Side-chain replacements in a minibinder against a UL30 family ribosomal protein

The target was the UL30 family ribosomal protein from Candidatus Aenigmatarchaeota archaeon.

Target sequence: MELAVLRVRGRVGVREDVERTMRMLGLHTKHALALVPKSSEIVGMIKKSEDYVTWGEAEEKTLEMLKEKGKGNVYRLAPPRGGFKTLKKRWPKGDLGYRGNDINDLIKRML

Starting binder: GSDFLTKEQREEAIVLIQLIKFRAKRTSEETGDPDERRAVIRRSVRLLRRYVKANPARFEQIRDLLKELGADDEIIEIFDEEQGQ

A model of the two together, with the target as the first chain:
């Protein structure tokens, strides 16, 4: 089971410890998507950056579409068609944090 | 500095090691290229420098974590090359 973690906010005003956490996950820029294994340690690191990311479980079809974009485990995606609802609230009221399988619909809008 | 990783540093090292293994596996599956695998491991292993800091005790602690978390011989070899003195 792989998790998809999408960075939705840029570098301005980010605390150093949070920016470091995102760098460890490979999330260097806004709209970067990282595929990571599901482990309690990795989920803990994602949660440290939850005000700057949204995440969930990657479906096999999503993984196949991402392979067409490039190789490795980090992908630079386009801005989502239809935009974000708000980057100031957690899913489902906004776009931040854990969204489960709904991450796959968001990724499709950014391909 | 201290000869011992903090709890937070150990947790961060565990995450990085899991990511090293994951990235190496994906690169092998996608390319089948041993040189690409070694390059991705080397790049990822260098992220551990922050925790080793050329300190022999920290080097051994992270090397033990690599073994404990099931890193293969190639990953450990590259870690030794990049972080050993």
């Amino acid at each position: 089971m792989e998790l998809a973690v999408l960075r939705v906010r840029g570098r301005v005003g980010v605390r150093e410890d949070v920016e470091r956490t995102m760098r460890m996950l490979g999330l260097h820029t806004k709209h970067a998507l990282a595929l990571v294994p599901k482990s309690s340690e990795i989920v803990g690191m994602i949660k440290k950056s939850e005000d700057y990311v949204t995440w969930g479980e990657a479906e096999e079809k999503t993984l196949e579409m991402l392979k067409e974009k490039g190789k490795g485990n980090v992908y630079r995606l386009a801005p989502p068609r239809g935009g974000f609802k708000t980057l100031k609230k957690r899913w489902p009221k906004g776009d931040l944090g854990y969204r489960g399988n709904d991450i796959n619909d968001l990724i499709k809008r950014m391909l | 500095g201290s000869d011992f990783l903090t709890k937070e540093q150990r947790e961060e090292a565990i995450v990085l090691i899991q990511l090293i293994k994951f990235r190496a596996k994906r690169t092998s599956e996608e390319t089948g290229d041993p040189d690409e695998r070694r390059a991705v491991i080397r790049r990822s292993v260098r992220l551990l420098r922050r925790y080793v800091k050329a300190n022999p005790a920290r080097f051994e602690q992270i090397r033990d974590l690599l073994k404990e978390l099931g890193a293969d011989d190639e990953i450990i070899e590259i870690f030794d090359e990049e972080q050993g003195q």

All structures and outcomes here were predicted by a model, and real binding may differ.

Trial 1. We began with R26N, taking the starting binder as the reference. R26, on the binder's first helix, formed a salt bridge with target E2 and hydrogen bonds to Y75 and the G72 backbone. The variant was inferior by the score. Asparagine only grazed target N73, probably lacking the reach and charge for those bonds.

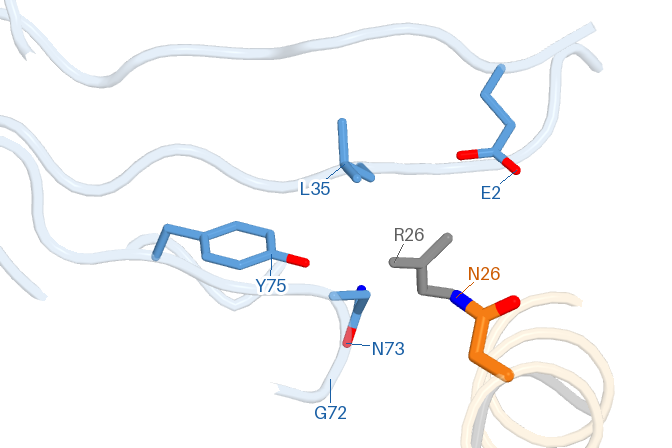
R26N near target E2, G72, N73 and Y75, with the old side chain gray, the new one orange and target residues blue. Each close-up shows one of several predicted models, with close polar atoms joined by dashes; the description keeps to bonds found in a majority of the models.

Trial 2. Next came V15A/L19Y/R26F. V15 lay against target M24, E41, I42 and M45, L19 against L25, V36 and I42, and R26 made the bonds just described. By the score this was far inferior, with no reliable placement on the target. Altered hydrophobic fit and the missing arginine could each have contributed.

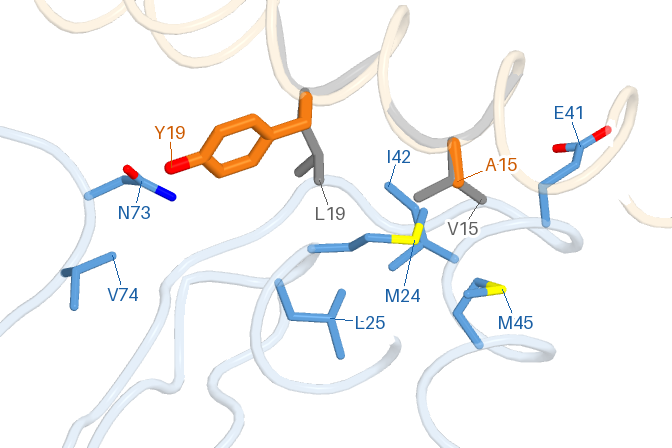
L19Y and V15A overlaid on the reference pose, near target M24, L25, I42 and M45.

Trial 3. D3K reversed a charge in the binder's opening loop, where D3 had no lasting target contact. The score was essentially unchanged, and the reference stayed. Lysine found no steady partner either, which likely explains the indifference.

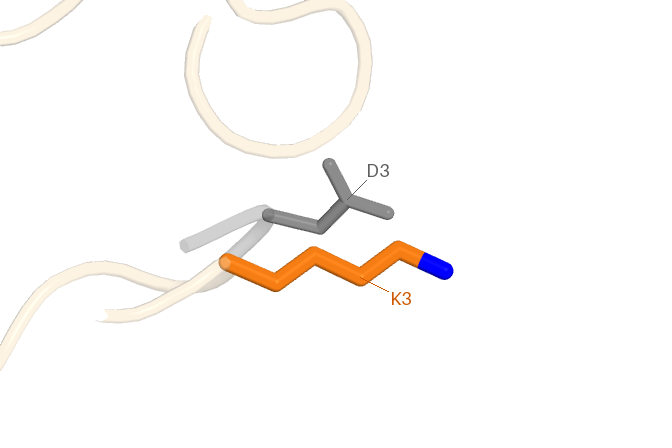
D3K, with no target residue close enough to draw.

Trial 4. Y51P replaced a tyrosine in the binder's second helix that brushed target M24. The result was superior by the score and became the reference. Proline only skimmed target R20, but other contacts shifted. Binder R23 traded its hydrogen bond to target N73 for one to the L25 backbone, binder R26 bonded to N73, and the backbone of binder L47 bonded to target R20. The benefit was probably indirect, perhaps from a small resettling of the helices.

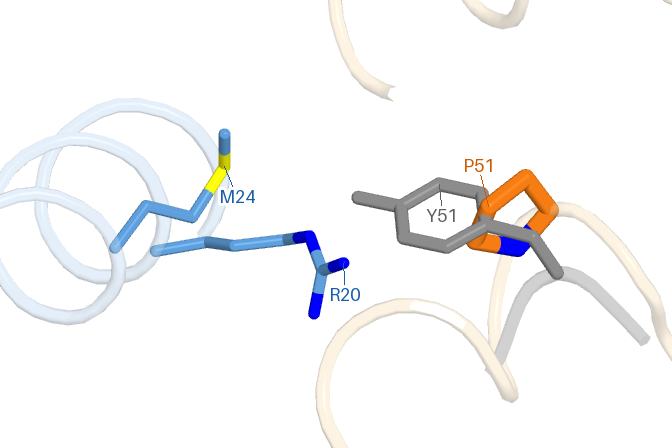
Y51P beside target R20 and M24.

Trial 5. Consider F22L/R23F/R50Q. F22 rested on target E2, L35, V36 and P37. Binder R23 hydrogen-bonded to the backbone of target M24 and L25, while R50 leaned on the like-charged target R20. The combination proved far inferior by the score, and the model could not dock it with confidence. Phenylalanine's side chain cannot donate those hydrogen bonds, though the cause was not isolated.

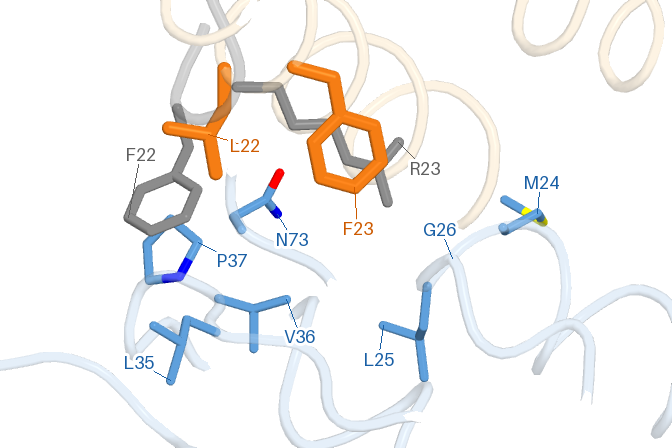
F22L and R23F near target M24, L25, V36, P37 and N73.

Trial 6. R23N changed only the binder arginine that bonded to the target's M24 and L25 backbone and lay against N73. The score rated it far inferior. Asparagine still met N73 but made neither backbone bond, and the bonds from binder R26 to N73 and binder L47 to R20 also vanished. Polarity alone seemed insufficient without arginine's long reach.

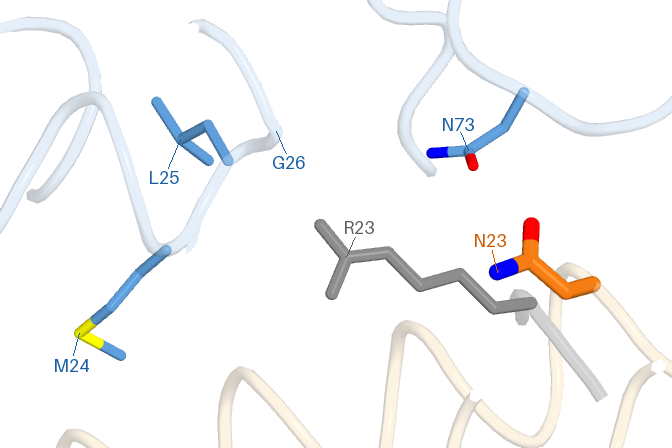
R23N beside target M24, L25, G26 and N73.

Trial 7. Q18H/T27S/T31Y ran along the first helix. Q18 hydrogen-bonded to target S39 and E41, while T27 and T31 lightly touched N73 and K71, respectively. This variant was far inferior by the score. Tyrosine bonded to the backbone of target G70 and G72, binder E30 gained a salt bridge with K67, and serine still grazed N73. Histidine, however, held no steady contact, and binder I14 and V15 lost packing on E41 and I42. Gains at one end of the helix apparently could not offset losses at the other.

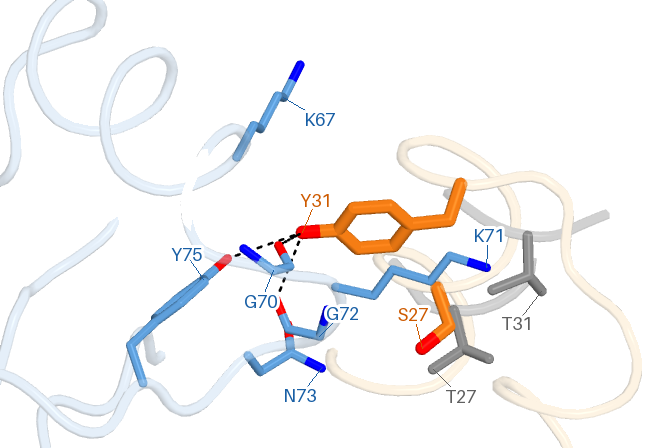
T31Y and T27S near target K67, G70, K71, G72 and N73.

Trial 8. In L16W/R23H/L47Y, both leucines had packed against target M24. L47 also bonded through its backbone to target R20, and binder R23 held the M24 and L25 backbone. The outcome was far inferior by the score. Tryptophan stayed on M24, tyrosine had no steady contact, and histidine kept only the packing on N73. The lost backbone bonds echoed R23N and may have been enough to explain the drop.

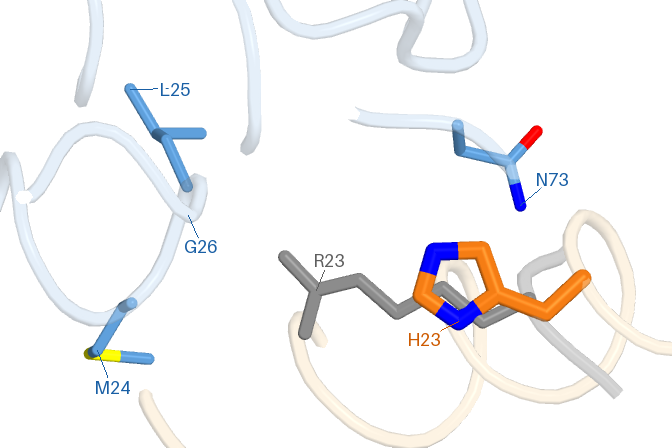
R23H beside target M24, L25, G26 and N73.

Trial 9. L19Y/F22Y/E30R altered L19, on target V36 and I42; F22, on E2 and L35 through P37; and E30, which lay along K71 and bonded to the G72 backbone. It came out far inferior by the score, with no dependable bound arrangement. The tyrosines may have crowded the interface, or arginine may have been repelled by K71.

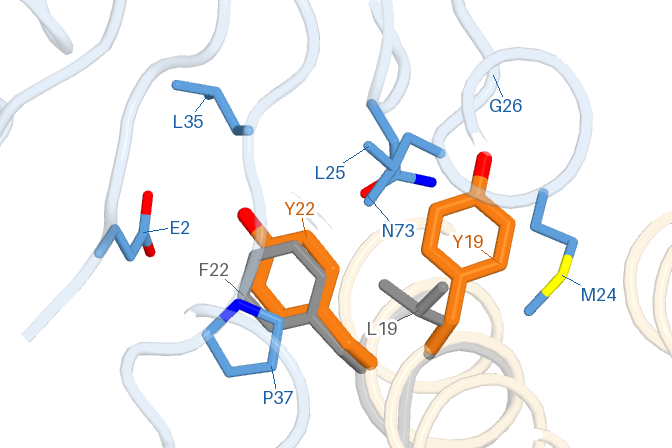
F22Y and L19Y overlaid on the reference pose, near target E2, L25, L35 and P37.

Trial 10. E8Q/E12T/R50N neutralized E8, which brushed target K48; E12, which paired with R20 and touched M24; and R50, which sat against R20. The score judged it inferior. Threonine kept only the M24 contact, neither amide found a steady partner, and binder L47 lost its bond to R20. Any relief from charge repulsion was possibly outweighed by losing the salt bridge.

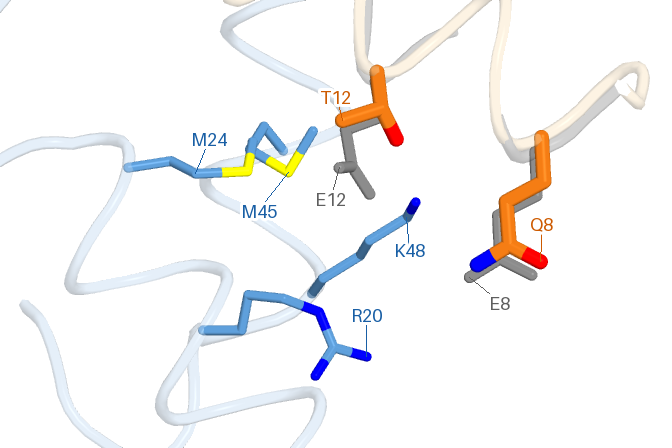
E12T and E8Q near target R20, M24, M45 and K48.

Trial 11. L19G/R23Q/E30D shortened the binder side chains that met target V36 and I42, the M24 and L25 backbone, and K71 and G72, respectively. Far inferior by the score, the variant had no trustworthy position on the target. Glycine removes packing and tends to loosen helices, but the missing arginine was another plausible cause.

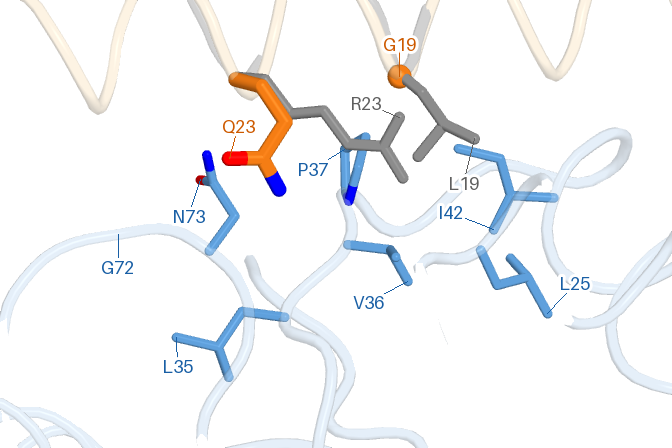
R23Q and L19G overlaid on the reference pose, near target L25, V36, I42 and N73.

Trial 12. E36A/S44T/L47F fell in the second helix. E36 and S44 had no steady target contact, whereas L47 touched target M24 and bonded through its backbone to R20. This design was superior by the score, and all three replacements joined Y51P in the reference. Phenylalanine kept those contacts and also packed against target R23. Elsewhere, binder T27 bonded to target N73 and binder T31 settled against K71. Since alanine and threonine stayed off the target, the broader ring was a plausible contributor, though it was not tested alone.

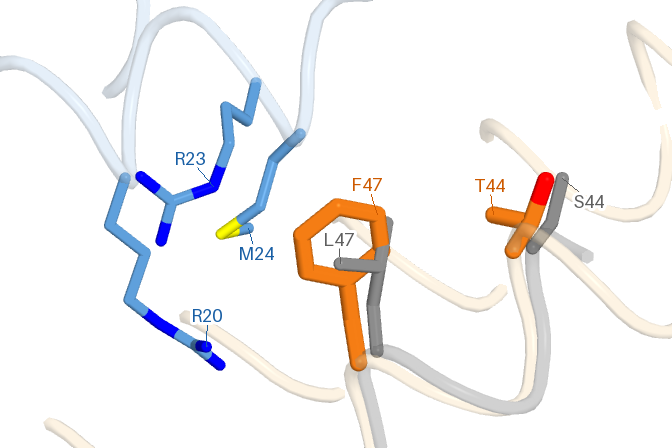
L47F and S44T near target R20, R23 and M24.

Trial 13. F22D exchanged the ring lying on target E2, L35, V36 and P37 for a carboxylate. By the score it was far inferior, and no convincing complex emerged. A short acid probably suited neither the hydrophobic patch nor the negative charge of E2.

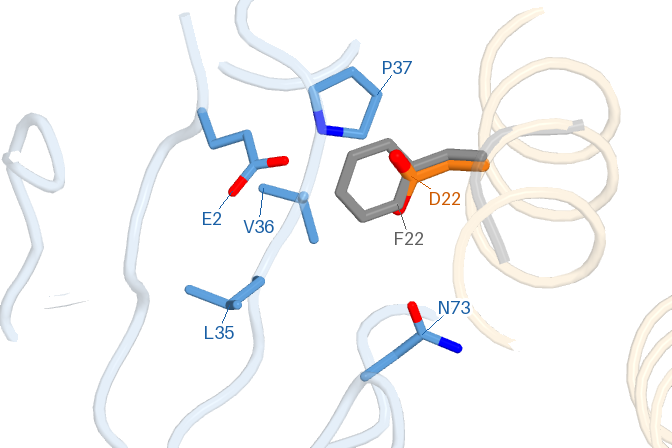
F22D overlaid on the reference pose, near target E2, L35, V36 and P37.

Trial 14. F22H/F79Y/G84A changed that same ring, along with F79 in the fourth helix and G84 in the tail, neither in steady contact with the target. The variant was about level by the score and was not carried forward. Histidine hydrogen-bonded to target E2 and still covered V36 and P37, while positions 79 and 84 stayed clear. A polar ring may have made up for the lost L35 contact with its new bond.

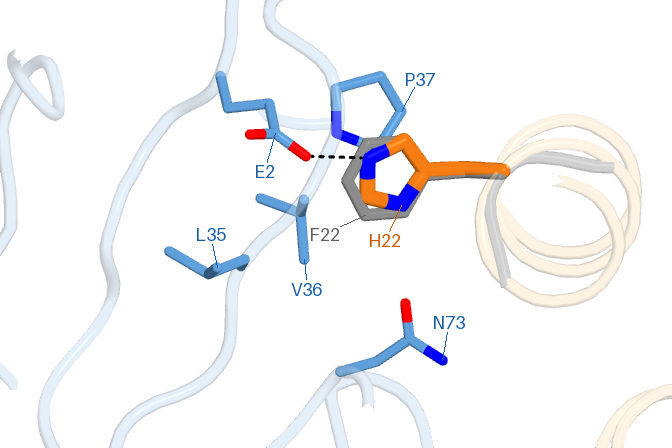
F22H beside target E2, L35, V36 and P37.

Trial 15. F22L, now on its own, again replaced the ring on target E2 and L35 through P37. The score placed it as inferior. Leucine touched V36, P37 and N73 but left E2 and L35. Binder E8 and R23 gained polar contacts, yet binder Q18 lost its bond to E41, and binder R26 its bonds to G72 and N73. A branched side chain seemed to seat the helix less well than a flat ring.

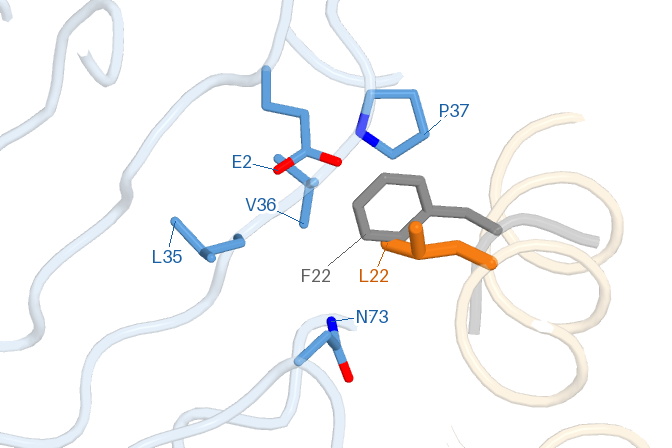
F22L beside target E2, L35, V36, P37 and N73.

Trial 16. E12F replaced the glutamate that formed a salt bridge with target R20 and touched M24. It was inferior by the score. Phenylalanine kept the M24 contact without the charge pair, and binder T27, T31 and R50 lost contacts too. As in the variant carrying E12T, the missing acid was a likely cause.

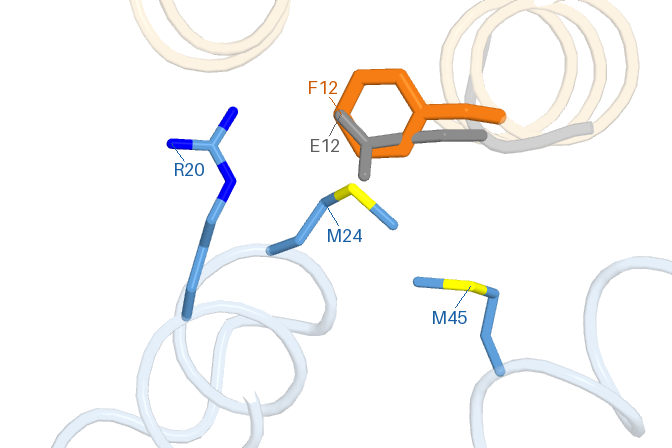
E12F near target R20, M24 and M45.

The best design overall came from trial 12. It carried E36A/S44T/L47F/Y51P, was superior to the start by the score, and had a confidently predicted interface.

Final binder: GSDFLTKEQREEAIVLIQLIKFRAKRTSEETGDPDARRAVIRRTVRFLRRPVKANPARFEQIRDLLKELGADDEIIEIFDEEQGQ

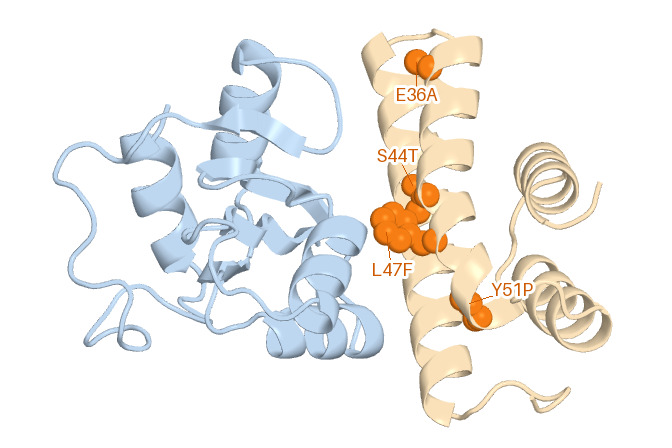
The final complex, with the target pale blue, the binder pale orange and side chains differing from the start as orange spheres.

The predictions favored a first helix anchored by long arginines: binder R23 for the backbone of target M24 and L25, and binder R26 for E2, G72, N73 and Y75. Binder position 22 suited a flat ring, phenylalanine or apparently histidine, over target V36 and P37. Position 12 suited an acid facing target R20. The best design also kept nonpolar V15, L16 and L19 against the target's M45, M24, V36 and I42, and Q18 bonded to S39 and E41, though these were only changed in combinations. On the second helix, the model favored proline at 51 and, less certainly, phenylalanine at 47 against target R23 and M24. The changes it disfavored most clearly were shortening either arginine, placing aspartate or, less severely, leucine at 22, and giving up the acid at 12.